# A nanobody against UPF0102 protein E6F96_00960

A glutamate stands out on this target: it carries a negative charge on a strand right beside a patch of leucine and phenylalanine side chains. The protein is UPF0102 protein E6F96_00960, from Actinomycetota, and the binder is a nanobody. Every structure and binding outcome described here is computed rather than measured.

Target sequence: MRAETGPAEKDHAPGRDPRRELGRLGETLAAAHLQRLGFEVLARNVRTRHGEIDMIAFDGHTLVFAEIKTRRAPMRQREIRPDQEPLHGLRASQRARLRRLAAAWLSERPAGLPFARAVRFDALGVVVDQSGALRRLQHVEQAW

Starting nanobody: EVQLVESGGGLVQAGGSLRLSCVASGITLGDYFLAWYRQPPGNERDWVATIFRSNTYYADSVKGRFTVSRDNAKNTLYLQMNSLEPEDTATYYCWDFAHNIWGQGTLVTVSS

Predicted structure:
Amino acid sequence: MRAETGPAEKDHAPGRDPRRELGRLGETLAAAHLQRLGFEVLARNVRTRHGEIDMIAFDGHTLVFAEIKTRRAPMRQREIRPDQEPLHGLRASQRARLRRLAAAWLSERPAGLPFARAVRFDALGVVVDQSGALRRLQHVEQAW
Amino acid sequence: EVQLVESGGGLVQAGGSLRLSCVASGITLGDYFLAWYRQPPGNERDWVATIFRSNTYYADSVKGRFTVSRDNAKNTLYLQMNSLEPEDTATYYCWDFAHNIWGQGTLVTVSS
């Protein structure tokens, strides 16, 4: 029923794209969250031949590939409904996609990462208010 | 624009020591994954050592003999190689994990 942006291309003014600004803010907040948990963010917005990985992080043991979804809280609404959560409707096909992107990125590295003991796929949902302040952060470890 | 330059290779007798350096330009090495690899003559490139934050990791064949370290103020990665053996003869490469960038390599020849 609701169509946010159909097939229409972006028509924002040059130099300022509110959706890009929101995504960057979400990634910054997600990075700070991962750093507080002891991770170093190795890369952001990594392009592979099959698409883009939002964030790659490592804590000396676990290499985490993370998908980050960011939303702005609706005006005049104090509580966020479940269907407004950034991770609402996360699907198995998105899981398969992130795994393929990670495999592609790893295949471009020298044989193996023998010092990484585990690989994990996480999802982070970030909600900010109209001022850009963090309202909610949902971190699902091993979401895929 | 972005470069890794290895140095410090040379000819050394078995049992000797060498210190390799890898200087980065165009990037800041910070807490990134940095690694040493080596390619023996006629062979594939093998992992040697990695440094991440304060943690160091070594291939079994070099544990106890080699030490990886870095100096962030000089943007330089080091490999101290002690008790060298003829089997350590190789071209040694510095590698930046995040950017998948290699240096040109520095040749180490261990004679005996």
């Amino acid at each position: 029923m609701r169509a946010e942006t159909g097939p229409a291309e972006k028509d924002h003014a040059p130099g300022r794209d509110p959706r890009r600004e929101l995504g960057r803010l979400g990634e910054t907040l997600a990075a700070a969250h991962l750093q507080r948990l002891g991770f170093e963010v190795l890369a952001r917005n990594v392009r592979t031949r099959h698409g883009e990985i939002d964030m790659i992080a490592f804590d000396g043991h676990t290499l985490v590939f993370a998908e980050i979804k960011t939303r702005r809280a609706p005006m005049r609404q104090r509580e966020i409904r479940p269907d407004q959560e950034p991770l609402h409707g996360l699907r198995a096909s998105q899981r398969a996609r992130l795994r393929r992107l990670a495999a592609a990125w790893l295949s471009e590295r020298p044989a193996g990462l023998p010092f990484a003991r585990a690989v994990r796929f996480d999802a982070l949902g970030v909600v900010v208010d109209q001022s850009g302040a963090l309202r909610r952060l949902q971190h699902v470890e091993q979401a895929w | 624009e972005v470069q890794l330059v290895e140095s410090g290779g040379g000819l050394v007798q078995a049992g000797g020591s060498l210190r390799l350096s890898c200087v980065a330009s165009g990037i800041t090495l910070g807490d990134y994954f940095l690694a040493w690899y080596r390619q023996p003559p006629g062979n594939e490139r093998d992992w040697v050592a990695t440094i991440f934050r304060s943690n160091t990791y070594y291939a079994d064949s070099v544990k106890g003999r080699f030490t990886v370290s870095r100096d962030n103020a000089k943007n330089t990665l080091y490999l101290q190689m002690n008790s060298l053996e003829p089997e350590d003869t190789a071209t040694y490469y510095c590698w930046d994990f995040a950017h998948n960038i290699w240096g040109q390599g520095t040749l180490v020849t261990v004679s005996s």

Numbering runs sequentially along each chain, without an antibody numbering scheme. The glutamate is target E40, and the neighbouring patch includes L42, F58 and F115. The site continues across helix residues W105 to E108 and a loop containing R109 and P110. The nanobody meets this surface with all three CDR loops and some framework residues. Each variant is compared with the parent sequence, the best design up to that point.

## L29R

Following L29R, predicted binding to the target is greatly enhanced. Neither leucine nor arginine at this CDR1 position makes steady contact with the target. Binder W95 gains packing against target L113, but the contacts do not really explain so large a change. R29 joins the parent sequence.

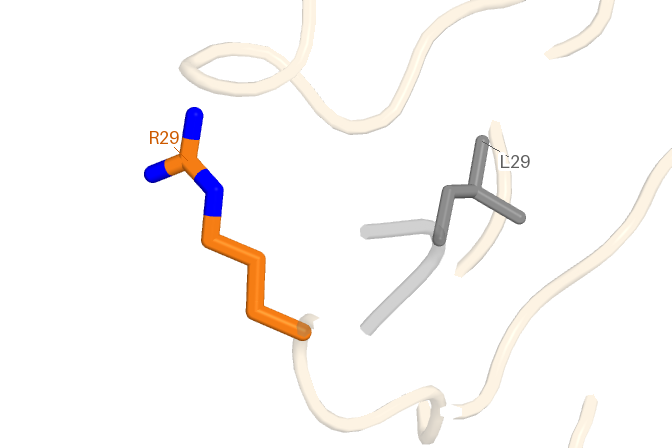
L29R, with the old side chain in gray and the new in orange; target residues, blue in these close-ups, are too distant to appear here. The close-ups each come from a single predicted structure, whose polar contacts are dashed; some don't hold up in repeat predictions, and the text doesn't count them.

## F52L

With F52L, the binder is expected to bind much less tightly. In CDR2, F52 lies against target E40, F58, D59 and G60, whereas leucine touches E40 and L42. Binder S54 and N55 gain hydrogen bonds to E40, but R53 loses its bonds to the backbone of target G38 and F39, and T50 leaves target F115. A flat ring probably seats this loop in a way that branched leucine cannot. F52 stays.

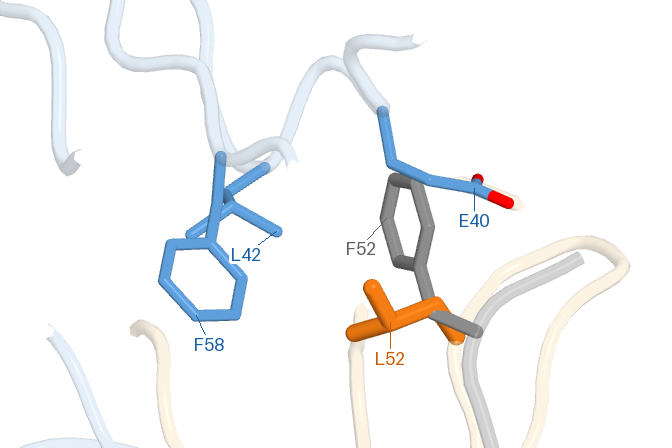
F52L with target E40, L42 and F58.

## F52S

The thing to know about F52S is that it weakens the predicted interaction. Serine trades the ring's packing for a hydrogen bond to target E40, and the same R53 and T50 contacts disappear. New bonds from the binder backbone to E40 apparently fail to compensate. Serine costs less than leucine, however, so lost bulk cannot be the whole explanation. The parent sequence is unchanged.

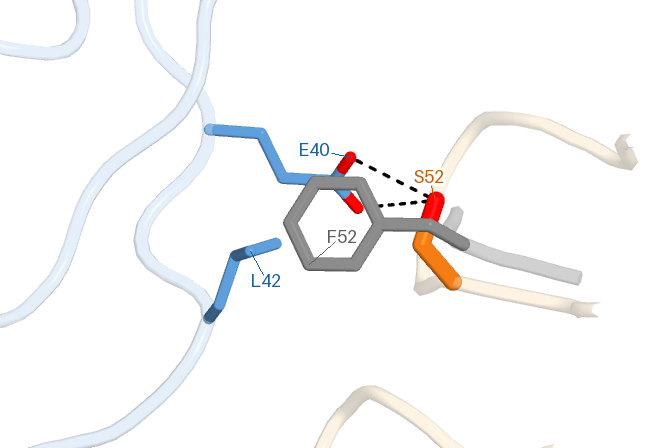
F52S with target E40 and L42.

## N100P

The N100P variant shows far poorer predicted binding. In CDR3, N100 hydrogen-bonds to the backbone of target E108 and rests against R109. The variant has no reliable modelled pose, so its contacts cannot be read. Proline cannot donate a hydrogen bond and restricts the backbone, and either property could matter. N100 is retained.

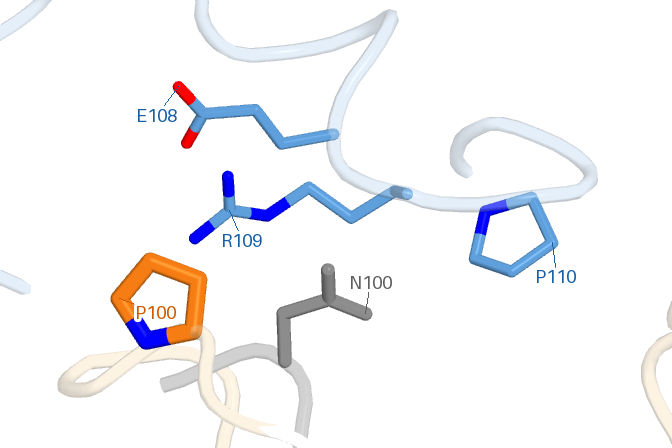
N100P with target E108, R109 and P110.

## G30K and A98N

In the G30K/A98N variant, the modelled interaction is weaker than in the parent sequence. Binder G30 only grazes target V41, and lysine finds no lasting partner. In CDR3, A98 sits against target L42 and makes a backbone hydrogen bond to R109; asparagine replaces both with a bond to the L42 backbone. That looks like a poor exchange, but this variant cannot separate the mutations, and neither is kept.

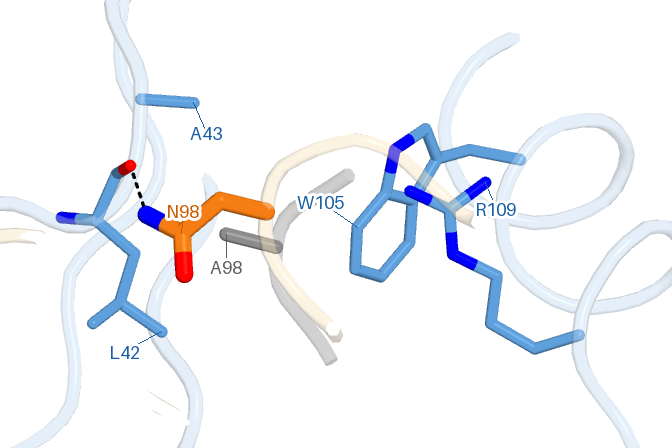
A98N with target L42, A43, W105 and R109.

## A98Y

For A98Y, the prediction is that the nanobody binds about as well as before. Tyrosine still leans on target L42, although the backbone bond to R109 goes, as do the contacts of binder F52 with D59 and binder F97 with R109. There seems to be room for a ring here, and its packing may offset those losses. The parent sequence keeps A98.

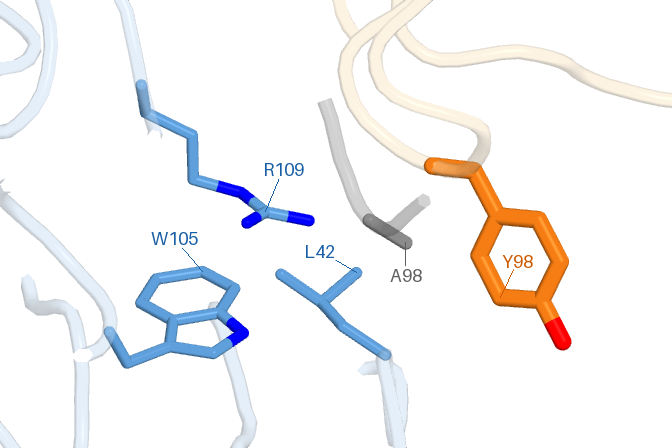
A98Y with target L42, W105 and R109.

## F33I and Y57L

Following F33I and Y57L together, predicted binding is enhanced. In CDR1, isoleucine covers the same target residues as phenylalanine: L42, F58 and F115. In CDR2, leucine keeps the tyrosine's contact with F115 but gives up its hydrogen bond to the G60 backbone.

Elsewhere, binder F97 reaches target L106 and binder D31 touches E40, while W47 and W95 lose contact with target F115 and L113, respectively. Smaller aliphatic side chains may fit this hydrophobic patch more comfortably, though neither mutation can be credited alone. Both are carried forward.

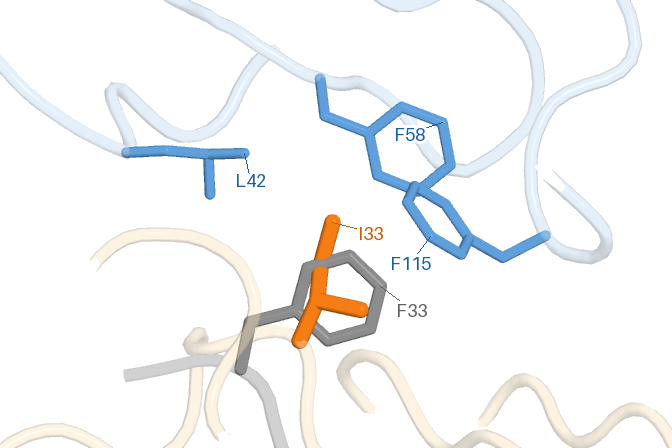
F33I with target L42, F58 and F115.

## F52L alongside I33 and L57

With F52L in the updated parent sequence, the binder is expected to bind far less tightly. Of the ring's target partners, leucine holds only F58. Binder I33 also loses F58 and F115, suggesting that F52 helps neighbouring side chains sit on the hydrophobic patch. F52 again stays.

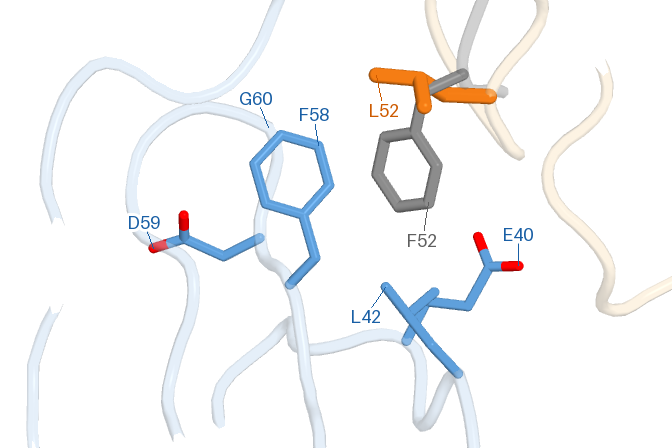
F52L with target E40, L42, F58, D59 and G60.

## W95I

W95I greatly weakens the predicted interaction. The CDR3 tryptophan lies against target R109 and P110, both natural partners for a broad aromatic face. Isoleucine makes no stable contact, and the nanobody adopts a different pose. The ring therefore probably helps set the binder's orientation, and W95 is retained.

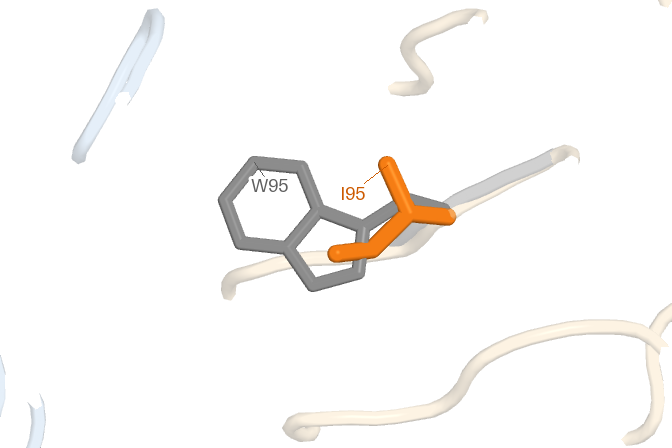
W95I, with no target residue near enough to be drawn.

## F52W

The F52W variant shows much poorer predicted binding. Tryptophan touches the same target residues as phenylalanine (E40, F58, D59 and G60), and the only loss is between binder F97 and target L106. These contacts do not account for the size of the drop, though the larger ring may fit awkwardly. The mutation is discarded.

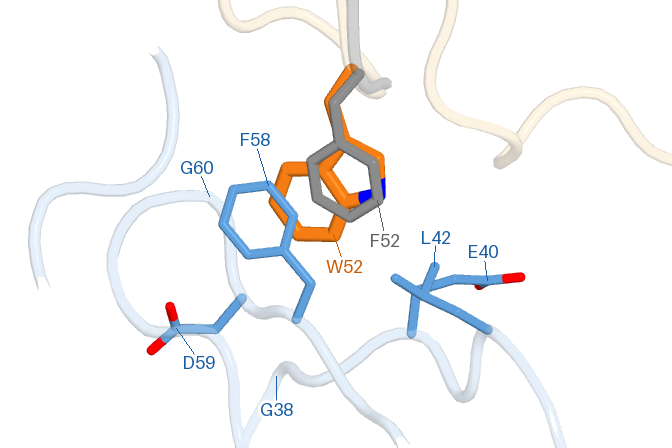
F52W with target G38, E40, L42, F58, D59 and G60.

## A98N

In the A98N variant, the computed interaction is far weaker than in the parent sequence. Asparagine stays against target L42, but the backbone bond to R109 disappears. Tyrosine lost that bond without an overall penalty, so a likelier explanation is that a polar amide makes a poor neighbour for the leucine. A98 stays.

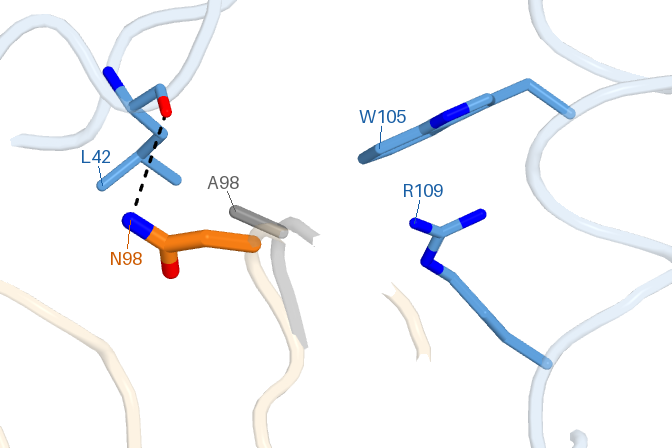
A98N with target L42, W105 and R109.

## D31S

For D31S, the prediction is tighter binding. The CDR1 aspartate presses against target E40, placing negative charges side by side. Serine makes no persistent target contact, while its neighbour Y32 now settles onto E40 and L42. Relief of charge repulsion probably lets the loop sit better. S31 enters the parent sequence.

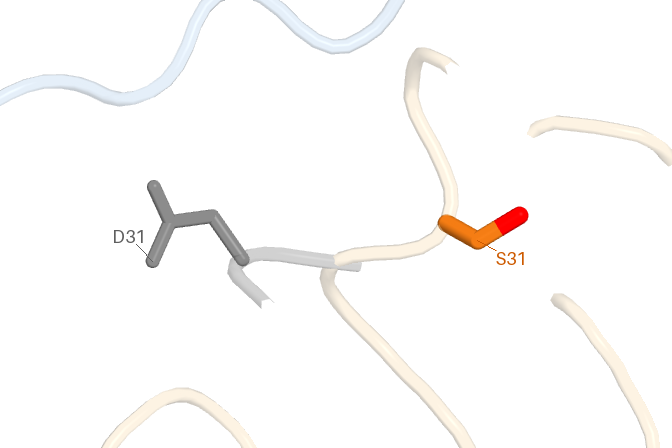
D31S, with no target residue within drawing range.

## R29W and N55V

Following R29W and N55V, predicted binding is sharply reduced. Binder R29 has no steady target partner, and N55 in CDR2 merely brushes target G60. The variant cannot be placed on the target with confidence. Both mutations make polar positions hydrophobic, but the contacts identify neither a cause nor the mutation responsible. Neither is kept.

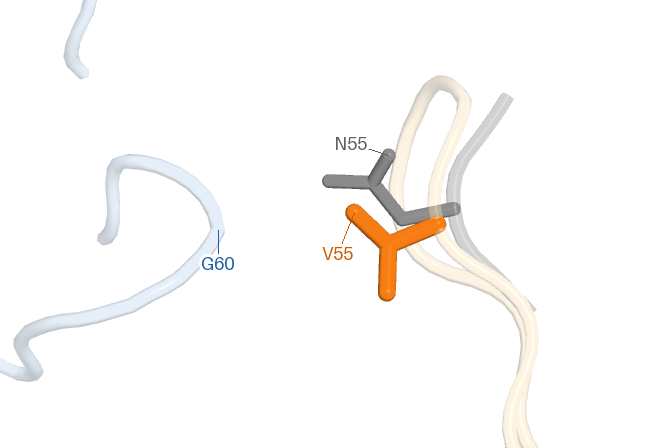
N55V near target G60, with the variant overlaid on the parent's pose.

## Y32G and F52Y

With Y32G and F52Y, the binder is expected to bind less tightly. Glycine exchanges Y32's packing on target E40 and L42 for a backbone bond to E40. Tyrosine 52 keeps most of the phenylalanine's contacts and adds hydrogen bonds to E40 and the F58 backbone. Meanwhile, binder I33 leaves L42, and R53 loses its salt bridge with E40. The new bonds seem not to repay these losses, although the mutations' separate effects are unknown. Both are discarded.

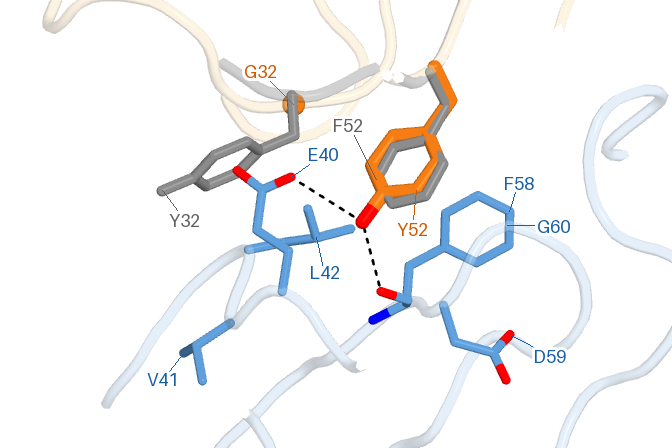
Y32G and F52Y with target E40, V41, L42, F58, D59 and G60.

## I33D and A98S

Together, I33D and A98S severely weaken the predicted interaction. Binder I33 ordinarily covers target L42, F58 and F115, while A98 touches L42 and bonds to R109 through its backbone. No dependable pose emerges for the variant. Burying a charge in that patch would be costly, but the serine may contribute too. The parent sequence stands.

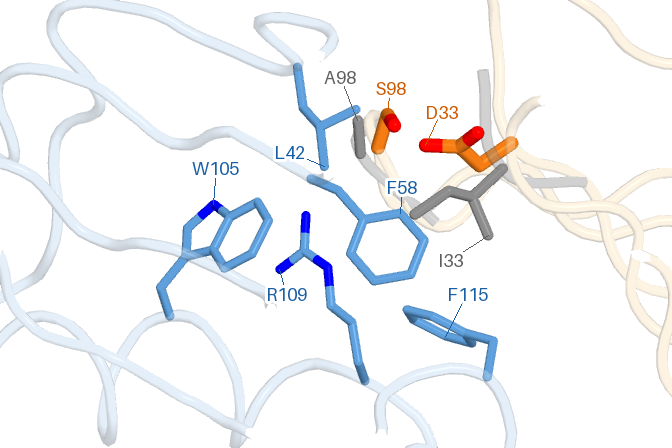
I33D and A98S overlaid on the parent's pose, with target L42, F58, W105, R109 and F115.

## The resulting design

The best design carries L29R, D31S, F33I and Y57L. It is predicted to bind far better than the starting nanobody, with a confidently modelled interface.

Final nanobody: EVQLVESGGGLVQAGGSLRLSCVASGITRGSYILAWYRQPPGNERDWVATIFRSNTLYADSVKGRFTVSRDNAKNTLYLQMNSLEPEDTATYYCWDFAHNIWGQGTLVTVSS

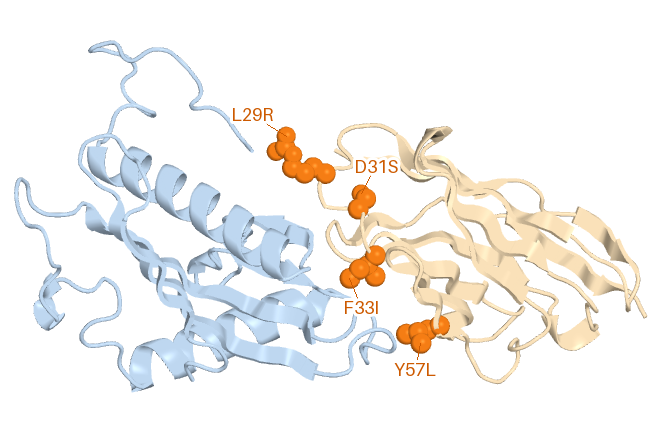
The whole complex, with the target in pale blue, the binder in pale orange and the mutated side chains as orange spheres.

## What this target wants from a binder

The predictions favor hydrophobic cover over target L42, F58 and F115, supplied by binder I33, with L57 on F115. Binder F97, never varied here, extends that cover toward target W105, L106 and L113. At binder position 52, phenylalanine does better than leucine, serine or tryptophan. Position 98 accepts alanine or tyrosine, but asparagine is disfavored.

Around target E40, the models favor a salt bridge from binder R53, packing from Y32 and neutral serine rather than aspartate at position 31. Across the site, they favor tryptophan at binder position 95 against target R109 and P110, with N100 bonded to the E108 backbone. Arginine is preferred to leucine at binder position 29, for reasons the contacts leave unclear.

The predictions argue against negative charge beside E40, polar side chains against the hydrophobic patch, proline at position 100, and trading well-seated aromatic rings for extra hydrogen bonds.